# Ranking antibody variants against a GTP cyclohydrolase

The antibody Fv in this series covered a mixed surface on a GTP cyclohydrolase from Lactobacillaceae: an acidic loop near the N-terminus, the strand that follows it, one face of a helix, and a loop and strand near the C-terminus. All structures and outcomes here are predictions from a structural model, plausible but untested by experiment.

Target sequence: MFDQDEERFATLGLAAKLPSAVIDGIWDIIDQNLKGVVRLPRVLQFALIARNGQVTVAFDAQHDAIMEFDLPVNYQREFPETVAVLDDGQYQTMMLMDELSV

Starting antibody: VH: EVQLVQSGAEVKKPGASVKVSCKASGYTYTYSLMHWVRQAPGQGLEWIGGIRPYNGYTKYRQKFQGRVTMTADTSTSTVYMELSSLRSEDTAVYYCARLVLRSFSPNGLSPSQVWGQGTLVTVSS VL: DVQVTQSPSSLSASVGDRVTITCRSSQSLYDPDYPARLSWYLHKPGKAPQLLIYEVSNRASGVPDRFSGSGSGTDFTLTISSLQPEDFATYYCMQKYDGTYTFGQGTKVEIK

A model of the two together, with the target as the first chain:
């Protein structure tokens, strides 16, 4: 799941609400901090939290682990509260939670 | 809507290097790979490798490892492929391509691929 | 790297014929998490390759239903049920395995 050599996309809906610095940051968290460290399901959920005026990304790794990652990006309250990343067997797509029903 | 425009034909001597460019235009907001494929005269298609521009991730076919370098300039939406230590068997048309199978939306159902026009590289003494 | 062998290298057929092209991989393309990554392309001189079939058996958008794909493991088949004049081309399978892409050597289809 979430191999770095697979095709990756962000939906138009997500890109309209998040700067590229946050989207890039979530991809980097997957590649550098999650892959090979915890088991990844087909759907990943990342909470976006304001901390000291900046974005902190939280991931529930299950089994009592919540992992948090600080991004050097100012928090905006218009940001979605949660971002989904789906590996559907062909593509890895970062999207809004309400786009996940596909 | 997306178009890939490649740099012009090149003539090189054995032992030289060549750097081919591929500029993307049209729709943006993609984290997908850009692939490079070549076709030598009278031969089939051969995948060389690919690059993800936003973070510089690369994967190369092993026979090109050590001779190929792919780079990206995201400010100009341009990807480069450099092949060094050229030999006569490197004479080919070189293509950049997006080998995606779907559109950008989770609801986009049609596969979509885009190929550049090709760049002829001739290696002769 | 994985090797991919197409058969035949060329063939000659009449309009209306059923044509079968095979592709054999040196490694099984079975994956428990992903579909087999085997595609078929049509390539005419002076044009970009055109995707026909992806993931073994799915037709790409706009591809006529006379084109079909099948197979599993190491052995895959492209079938053209009733050959048309526009089907004169070179056909390639392409597989993805372990992050690399490999084309077959191609099959040239000539219409009598």
């Amino acid at each position: 799941m979430f191999d770095q050599d697979e095709e990756r996309f962000a939906t138009l809906g997500l890109a309209a609400k998040l700067p590229s610095a946050v989207i890039d940051g979530i991809w980097d968290i997957i590649d550098q901090n999650l892959k090979g460290v915890v088991r990844l399901p087909r759907v990943l959920q990342f909470a976006l939290i304001a901390r000291n005026g900046q974005v902190t990304v939280a991931f529930d790794a299950q089994h009592d682990a919540i992992m948090e990652f600080d991004l050097p990006v100012n928090y905006q309250r218009e940001f979605p509260e949660t971002v989904a990343v789906l590996d559907d067997g062909q593509y890895q797509t970062m999207m809004l939670m309400d786009e996940l029903s596909v | 809507e997306v178009q890939l425009v490649q740099s012009g034909a090149e003539v090189k001597k054995p032992g030289a290097s060549v750097k081919v460019s591929c500029k993307a235009s049209g729709y943006t907001y993609t984290y997908s790979l850009m692939h490079w494929v070549r076709q030598a005269p009278g031969q089939g298609l051969e995948w060389i490798g690919g690059i993800r521009p936003y973070n510089g991730y690369t994967k190369y076919r092993q026979k090109f490892q050590g001779r190929v370098t792919m780079t990206a300039d995201t400010s100009t939406s341009t990807v480069y492929m450099e092949l060094s230590s050229l030999r006569s068997e490197d004479t080919a048309v070189y293509y950049c391509a997006r080998l995606v199978l779907r559109s950008f939306s989770p609801n986009g159902l049609s596969p979509s691929q885009v190929w550049g026009q090709g760049t002829l590289v001739t290696v002769s003494s | 790297d994985v090797q991919v062998t197409q058969s035949p290298s060329s063939l000659s057929a009449s309009v209306g014929d059923r044509v079968t092209i095979t592709c054999r991989s040196s490694q099984s393309l079975y994956d428990p998490d992903y579909p087999a990554r085997l595609s078929w392309y049509l390539h005419k001189p002076g044009k970009a390759p055109q995707l026909l079939i992806y993931e073994v058996s799915n037709r790409a958008s706009g591809v006529p239903d006379r084109f079909s794909g099948s197979g599993s493991g190491t052995d895959f088949t492209l079938t053209i049920s009733s050959l048309q004049p526009e089907d004169f081309a070179t056909y390639y399978c392409m597989q993805k395995y372990d992050g690399t892409y490999t084309f077959g050597q191609g099959t040239k289809v000539e219409i009598k």

Numbering is sequential along each chain, and antibody residues are marked heavy or light. Each variant was built on, and compared with, the best design so far, called the template.

## 1. Heavy 104 and 108

The variant carrying heavy p.Phe104Leu and p.Gly108Leu was predicted to associate more readily than the starting antibody. In CDR-H3, heavy Phe104 had only grazed target Thr93, and heavy Gly108 had made no lasting contact. Heavy Leu104 now packed against target Phe9 and Tyr91, and heavy Leu108 against target Phe9 and Thr11. Covering this aromatic patch probably explained the gain, although neither leucine was tested alone. Both entered the template.

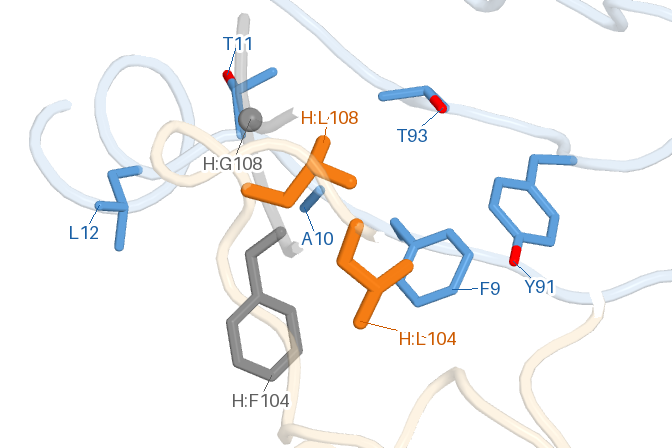
Heavy p.Phe104Leu and p.Gly108Leu near target Phe9, Thr11 and Tyr91, with the old binder overlaid on the new pose (old side chains gray, new ones orange, target residues blue). Only one of the repeated predictions is pictured each time, with dashes for its possible hydrogen bonds; the description keeps to bonds found in a majority of the models.

## 2. Heavy 52 and 107, light 98

The predicted effect on affinity of heavy p.Arg52Pro and p.Asn107Gln with light p.Asp98Gly was severely detrimental. Heavy Arg52 had hydrogen-bonded to the backbone of target Gln4 and Glu6, heavy Asn107 had paired backbones with target Leu12, and light Asp98 had brushed target Asp5. The variant could not be placed reliably on the target. Proline cannot supply arginine's hydrogen bonds, which offered one possible cause.

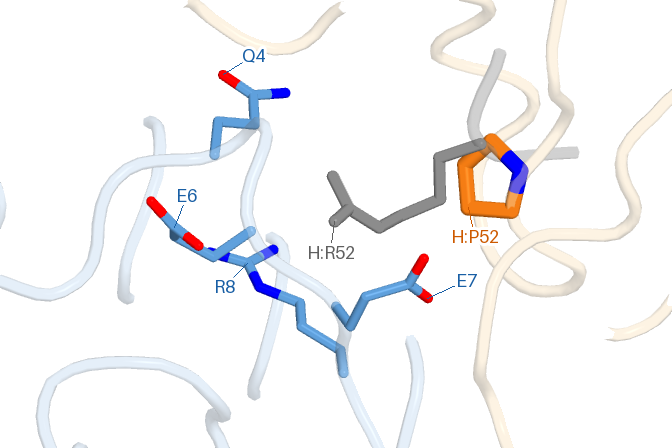
Heavy p.Arg52Pro beside target Gln4, Glu6, Glu7 and Arg8.

## 3. Heavy 52 and 57

In the model, heavy p.Arg52Thr with p.Tyr57Thr appeared to impair binding greatly. Both original CDR-H2 residues had held the target's N-terminal loop, the arginine by hydrogen bonds and the tyrosine by packing against Gln4 and Asp5. No dependable pose emerged, but threonine was plausibly too short for either role.

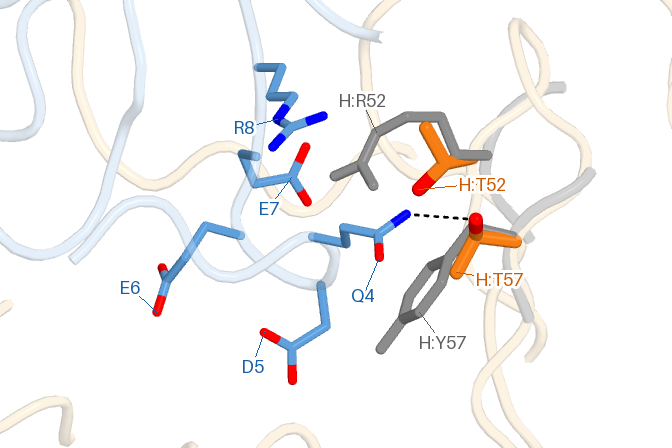
Heavy p.Arg52Thr and p.Tyr57Thr along target Gln4 to Arg8.

## 4. Heavy 102 and 108

Heavy p.Arg102Thr with p.Leu108Val was flagged as probably indistinguishable from the template in predicted affinity. Heavy Arg102 had formed a salt bridge with target Asp88 and engaged target Tyr91, whereas threonine merely skimmed Tyr91. Heavy Val108 kept target Phe9 but lost Thr11, while heavy Ser32 gained packing on that same phenylalanine. The salt bridge thus seemed dispensable, and a smaller hydrophobic residue adequate at heavy 108. Neither mutation was kept.

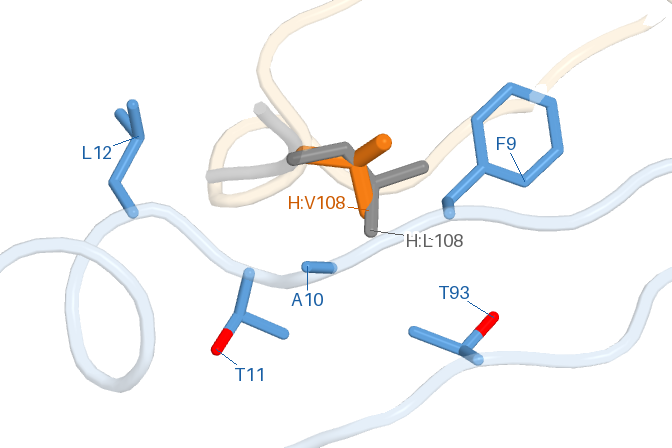
Heavy p.Leu108Val near target Phe9, Thr11 and Thr93.

## 5. Heavy 32 and 57

With heavy p.Ser32Tyr and p.Tyr57Thr, the antibody was expected to associate far less readily than the template. Heavy Tyr32 packed against target Arg8 and Phe9 but lacked serine's hydrogen bonds to the Arg8 backbone. Heavy Thr57 scarcely reached target Gln4 and no longer covered Asp5. Hydrogen bonds to target Asp24 and Tyr91 also disappeared, and new contacts, including a salt bridge from heavy Arg98 to target Glu7, evidently did not compensate.

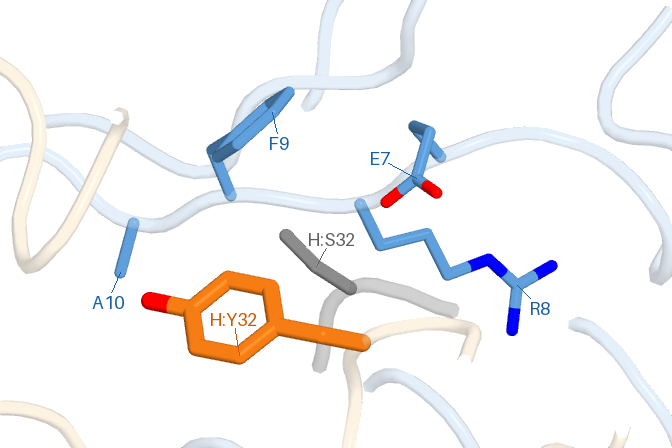
Heavy p.Ser32Tyr beside target Glu7 to Ala10.

## 6. Heavy 29, light 99

The computed effect of heavy p.Tyr29Leu with light p.Gly99Gln on affinity was strongly detrimental. Heavy Tyr29 had lightly touched target Ala10, and the backbone of light Gly99 had hydrogen-bonded to target Asp5. Neither replacement held a stable contact, and the antibody adopted a different pose. Glycine may have allowed a CDR-L3 conformation that glutamine disfavored, although the tyrosine could also have mattered.

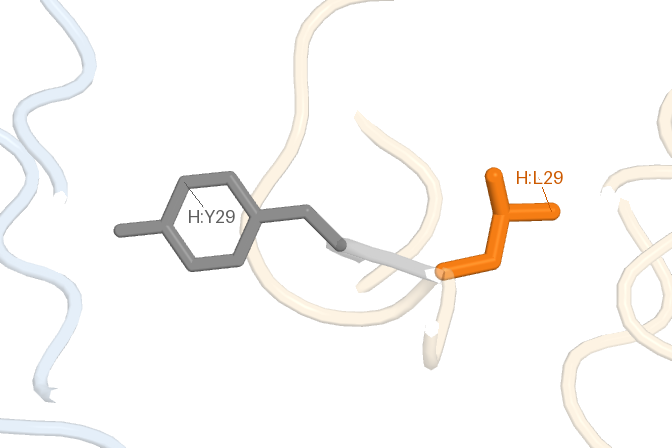
Heavy p.Tyr29Leu, with the old binder overlaid on the new pose and no target residue close enough to draw.

## 7. Heavy 57, light 37

Heavy p.Tyr57Gly with light p.Arg37Tyr appeared to weaken modelled binding severely. Glycine removed the ring that had rested on target Gln4 and Asp5. Light Arg37 had formed a salt bridge with target Glu6 and a hydrogen bond to the backbone of target Gly89, whereas tyrosine bonded to target Asp64 in an altered pose. Losing both holds on the acidic loop probably let the antibody shift.

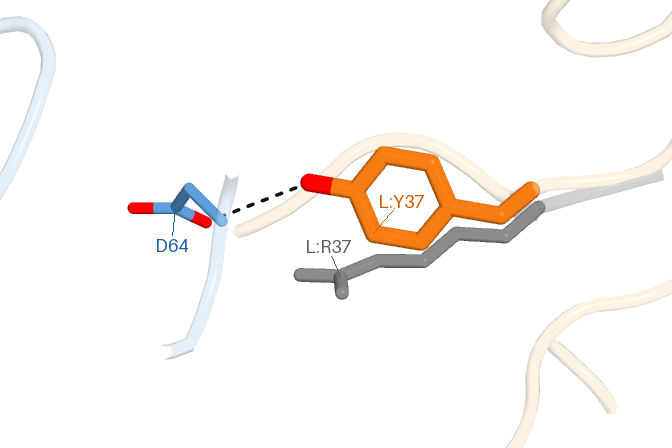
Light p.Arg37Tyr near target Asp64, with the old binder overlaid on the new pose.

## 8. Heavy 113, light 97

The prediction flagged heavy p.Gln113Asn with light p.Tyr97Leu as probably tighter than the template. Neither position contacted the target consistently, before or after, and light Glu55 lost its hydrogen bond to target Gln90. The contacts therefore did not explain the gain. Both mutations were carried forward.

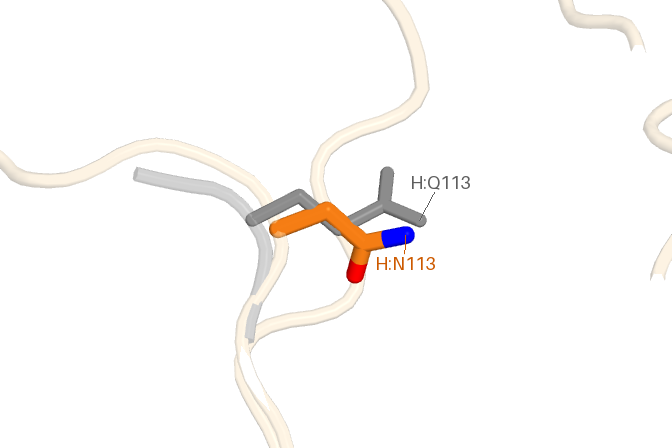
Heavy p.Gln113Asn, with no target residue near enough to show.

## 9. Heavy 31 and 109, light 98

The variant combining heavy p.Tyr31Pro and p.Leu109Ile with light p.Asp98Ile was predicted to associate much less readily. Heavy Tyr31 had spanned the target's strand (Arg8, Ala10) and helix (Ile23, Asp24, Trp27), hydrogen-bonding to Asp24. Proline reached only target Arg8, Phe9 and Trp27. Heavy Ile109 packed more widely than leucine had, and light 98 stayed marginal, so loss of the bridging aromatic ring was the likeliest cause.

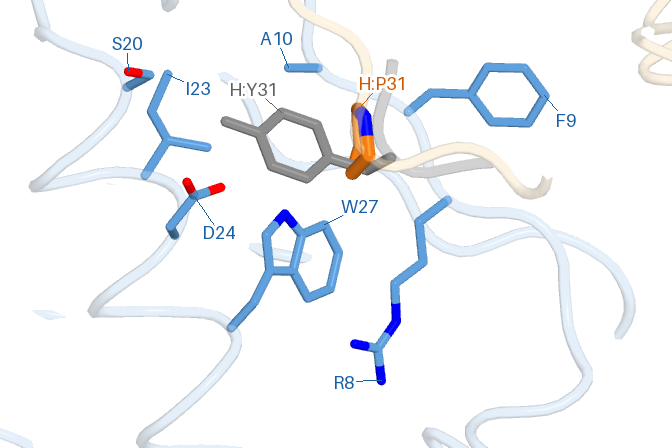
Heavy p.Tyr31Pro among target Arg8, Ala10, Ile23, Asp24 and Trp27.

## 10. Heavy 102 and 107

For heavy p.Arg102Val with p.Asn107Trp, the expected effect on affinity was detrimental. The valine still packed against target Tyr91 but lost the hydrogen bond to it and the salt bridge to target Asp88. Heavy Trp107 exchanged a backbone hydrogen bond with target Leu12 for packing on target Thr11, Glu99 and Val102. Because variant 4 had tolerated losing the arginine, suspicion fell more on the tryptophan.

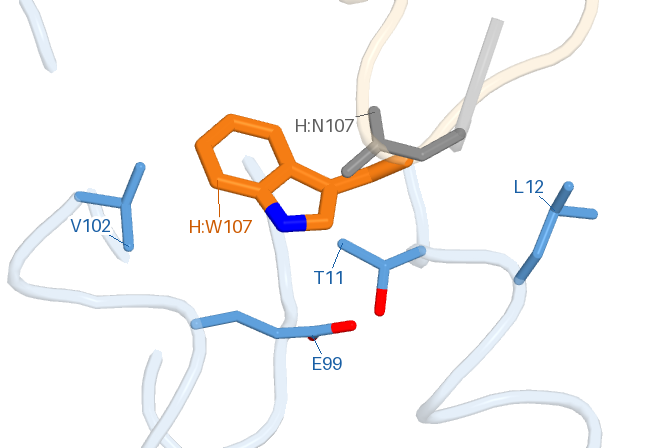
Heavy p.Asn107Trp near target Thr11, Leu12, Glu99 and Val102.

## 11. Heavy 32 and 102

Heavy p.Ser32Tyr with p.Arg102Gly appeared to leave predicted binding about the same, and the template was retained. Heavy Tyr32 lost serine's backbone pairing with target Arg8, and heavy Gly102 gave up target Asp88, Gln90 and Tyr91. Added contacts from heavy Leu33 and Asn55 to the acidic loop may have compensated. This tolerance suggested that heavy p.Tyr57Thr had been the costlier mutation in variant 5.

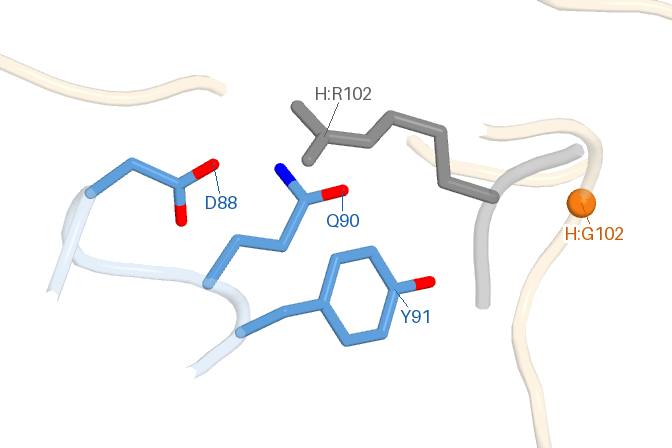
Heavy p.Arg102Gly beside target Asp88, Gln90 and Tyr91.

## 12. Heavy 52 and 110

Heavy p.Arg52Thr with p.Ser110Ala was flagged in the model as probably much looser than the template. Heavy Ala110 preserved serine's packing on target Phe9. Heavy Thr52, however, lost the hydrogen bonds to target Gln4 and Glu6 and the packing on Arg8, and heavy Leu33 lost its backbone bond to target Glu7. The arginine thus seemed valuable despite lying near the like charge of target Arg8.

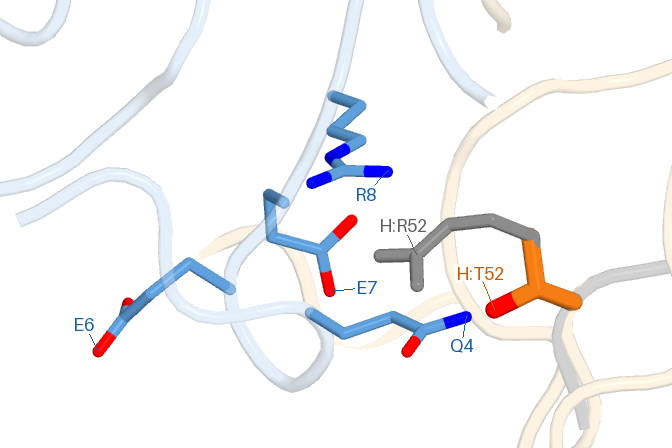
Heavy p.Arg52Thr near target Gln4, Glu6, Glu7 and Arg8.

## 13. Heavy 52 and 110 again

With heavy p.Arg52Pro and p.Ser110Asn, the antibody was computed to associate far less readily. The original residues had contacted the target's acidic loop and Phe9, respectively, but the new pose was too uncertain to interpret. Every variant lacking heavy Arg52 had now fared badly, which implicated it even though it was never mutated alone.

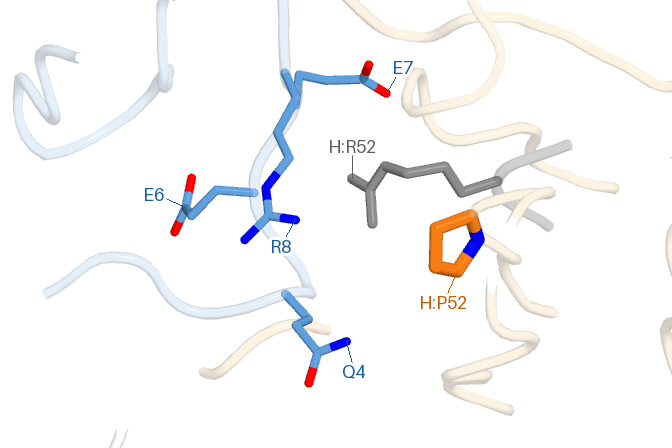
Heavy p.Arg52Pro with target Gln4, Glu6, Glu7 and Arg8.

## 14. Heavy 55 and 108

The modelled effect on affinity of heavy p.Asn55Asp with p.Leu108Ser was sharply detrimental. Heavy Asn55 had made only glancing contacts, whereas aspartate put a negative charge near target Asp31. Heavy Ser108 merely brushed target Phe9 and Thr11, where leucine had packed, and hydrogen bonds to target Glu6 and Asp28 were lost. Charge repulsion and reduced hydrophobic cover could each have contributed.

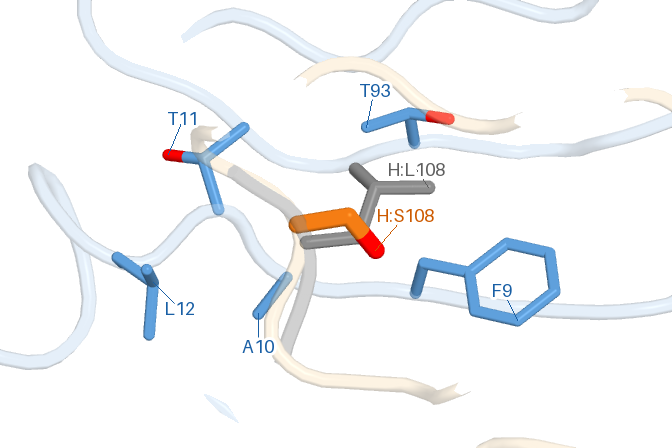
Heavy p.Leu108Ser near target Phe9, Thr11 and Thr93.

## 15. Heavy 98, 103 and 109

Together, heavy p.Arg98Tyr, p.Ser103Glu and p.Leu109Lys appeared to improve predicted binding. Heavy 98 lost a faint contact with target Phe9, and heavy 103 stayed out of steady contact. Heavy Lys109 still packed on target Leu12 but lacked leucine's backbone bond to target Ala10. Heavy Leu33 gained packing on target Asp5, yet the contacts offered no clear explanation. All three mutations joined the template.

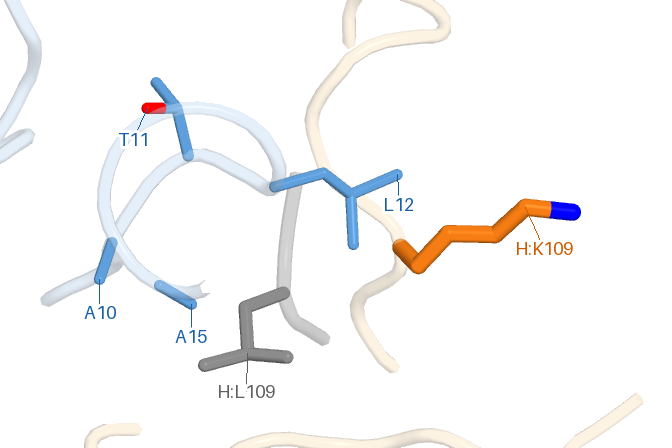
Heavy p.Leu109Lys beside target Ala10, Thr11, Leu12 and Ala15.

## 16. Heavy 57 and 102, light 37

The prediction flagged heavy p.Tyr57Thr and p.Arg102Trp with light p.Arg37Thr as probably far looser than the template. No trustworthy pose was obtained. Since heavy Arg102 had seemed replaceable, the likelier costs were the packing of heavy Tyr57 on the acidic loop and the bonds from light Arg37 to target Glu6 and Gln90. Tryptophan's bulk could not be ruled out.

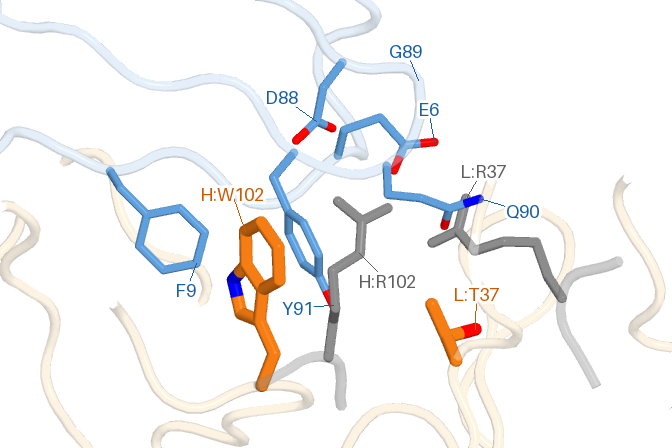
Heavy p.Arg102Trp and light p.Arg37Thr near target Glu6, Asp88, Gln90 and Tyr91.

## 17. Heavy 32 and 33, light 55

The variant bearing heavy p.Ser32Gln and p.Leu33Asp with light p.Glu55Arg was expected to associate much less readily. Heavy Gln32 and light Arg55 turned faint contacts into packing on target Phe9 and Gln90, respectively. Heavy Leu33, however, had packed on target Asp5 and Glu7 and bonded to Glu7 through its backbone. Aspartate lost these contacts and set a like charge beside that glutamate, probably the main penalty.

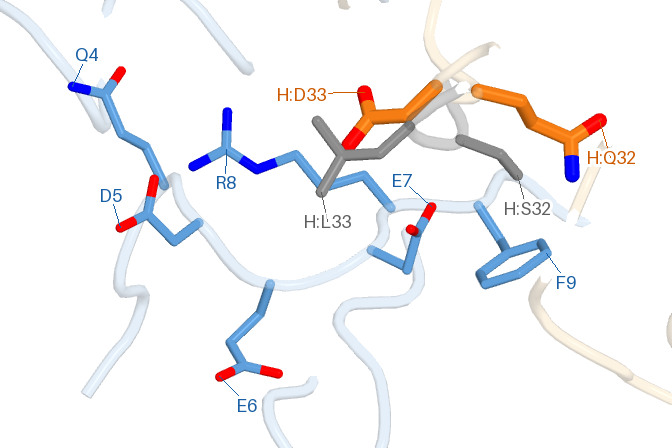
Heavy p.Leu33Asp and p.Ser32Gln along target Gln4 to Phe9.

## What the predictions favored

Variant 15 was the best design, with a confidently modelled interface and a predicted ranking far above the start. It carried heavy p.Arg98Tyr, p.Ser103Glu, p.Phe104Leu, p.Gly108Leu, p.Leu109Lys and p.Gln113Asn, plus light p.Tyr97Leu.

Final antibody: VH: EVQLVQSGAEVKKPGASVKVSCKASGYTYTYSLMHWVRQAPGQGLEWIGGIRPYNGYTKYRQKFQGRVTMTADTSTSTVYMELSSLRSEDTAVYYCAYLVLRELSPNLKSPSNVWGQGTLVTVSS VL: DVQVTQSPSSLSASVGDRVTITCRSSQSLYDPDYPARLSWYLHKPGKAPQLLIYEVSNRASGVPDRFSGSGSGTDFTLTISSLQPEDFATYYCMQKLDGTYTFGQGTKVEIK

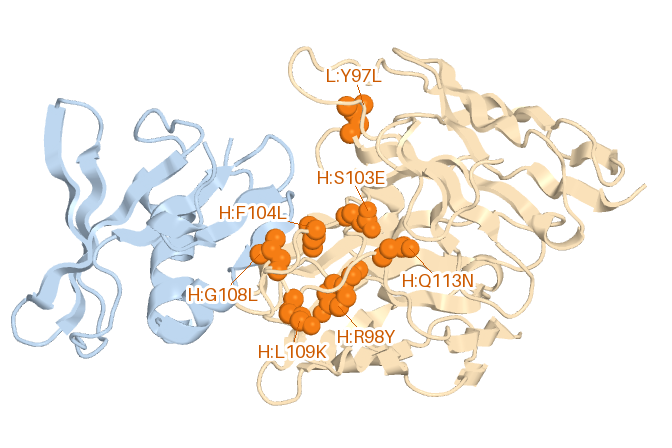
The final complex, with the target pale blue, the antibody pale orange and side chains that differ from the start as orange spheres.

Around the target's acidic stretch, Gln4 to Glu7, the predictions favored basic or hydrogen-bonding side chains (heavy Arg52 and His35, light Arg37 and Lys96), supported by packing from heavy Leu33 and Tyr57. Against target Asp24 and Trp27 on the helix, they favored aromatic rings, supplied by heavy Tyr31 and Tyr54. Over target Phe9 and Tyr91, they favored aliphatic side chains at heavy 100, 104 and 108. Several of these positions were never varied, so their roles rested on contacts alone.

Heavy 102 tolerated threonine or glycine despite losing a salt bridge. Although mutations always came in groups, the predictions argued against shortening heavy Tyr31, Arg52 or Tyr57, replacing light Arg37, or placing acidic residues at heavy 33 or 55, near target carboxylates. More tentatively, they disfavored a small polar residue at heavy 108 and added bulk at heavy 107 or light 99.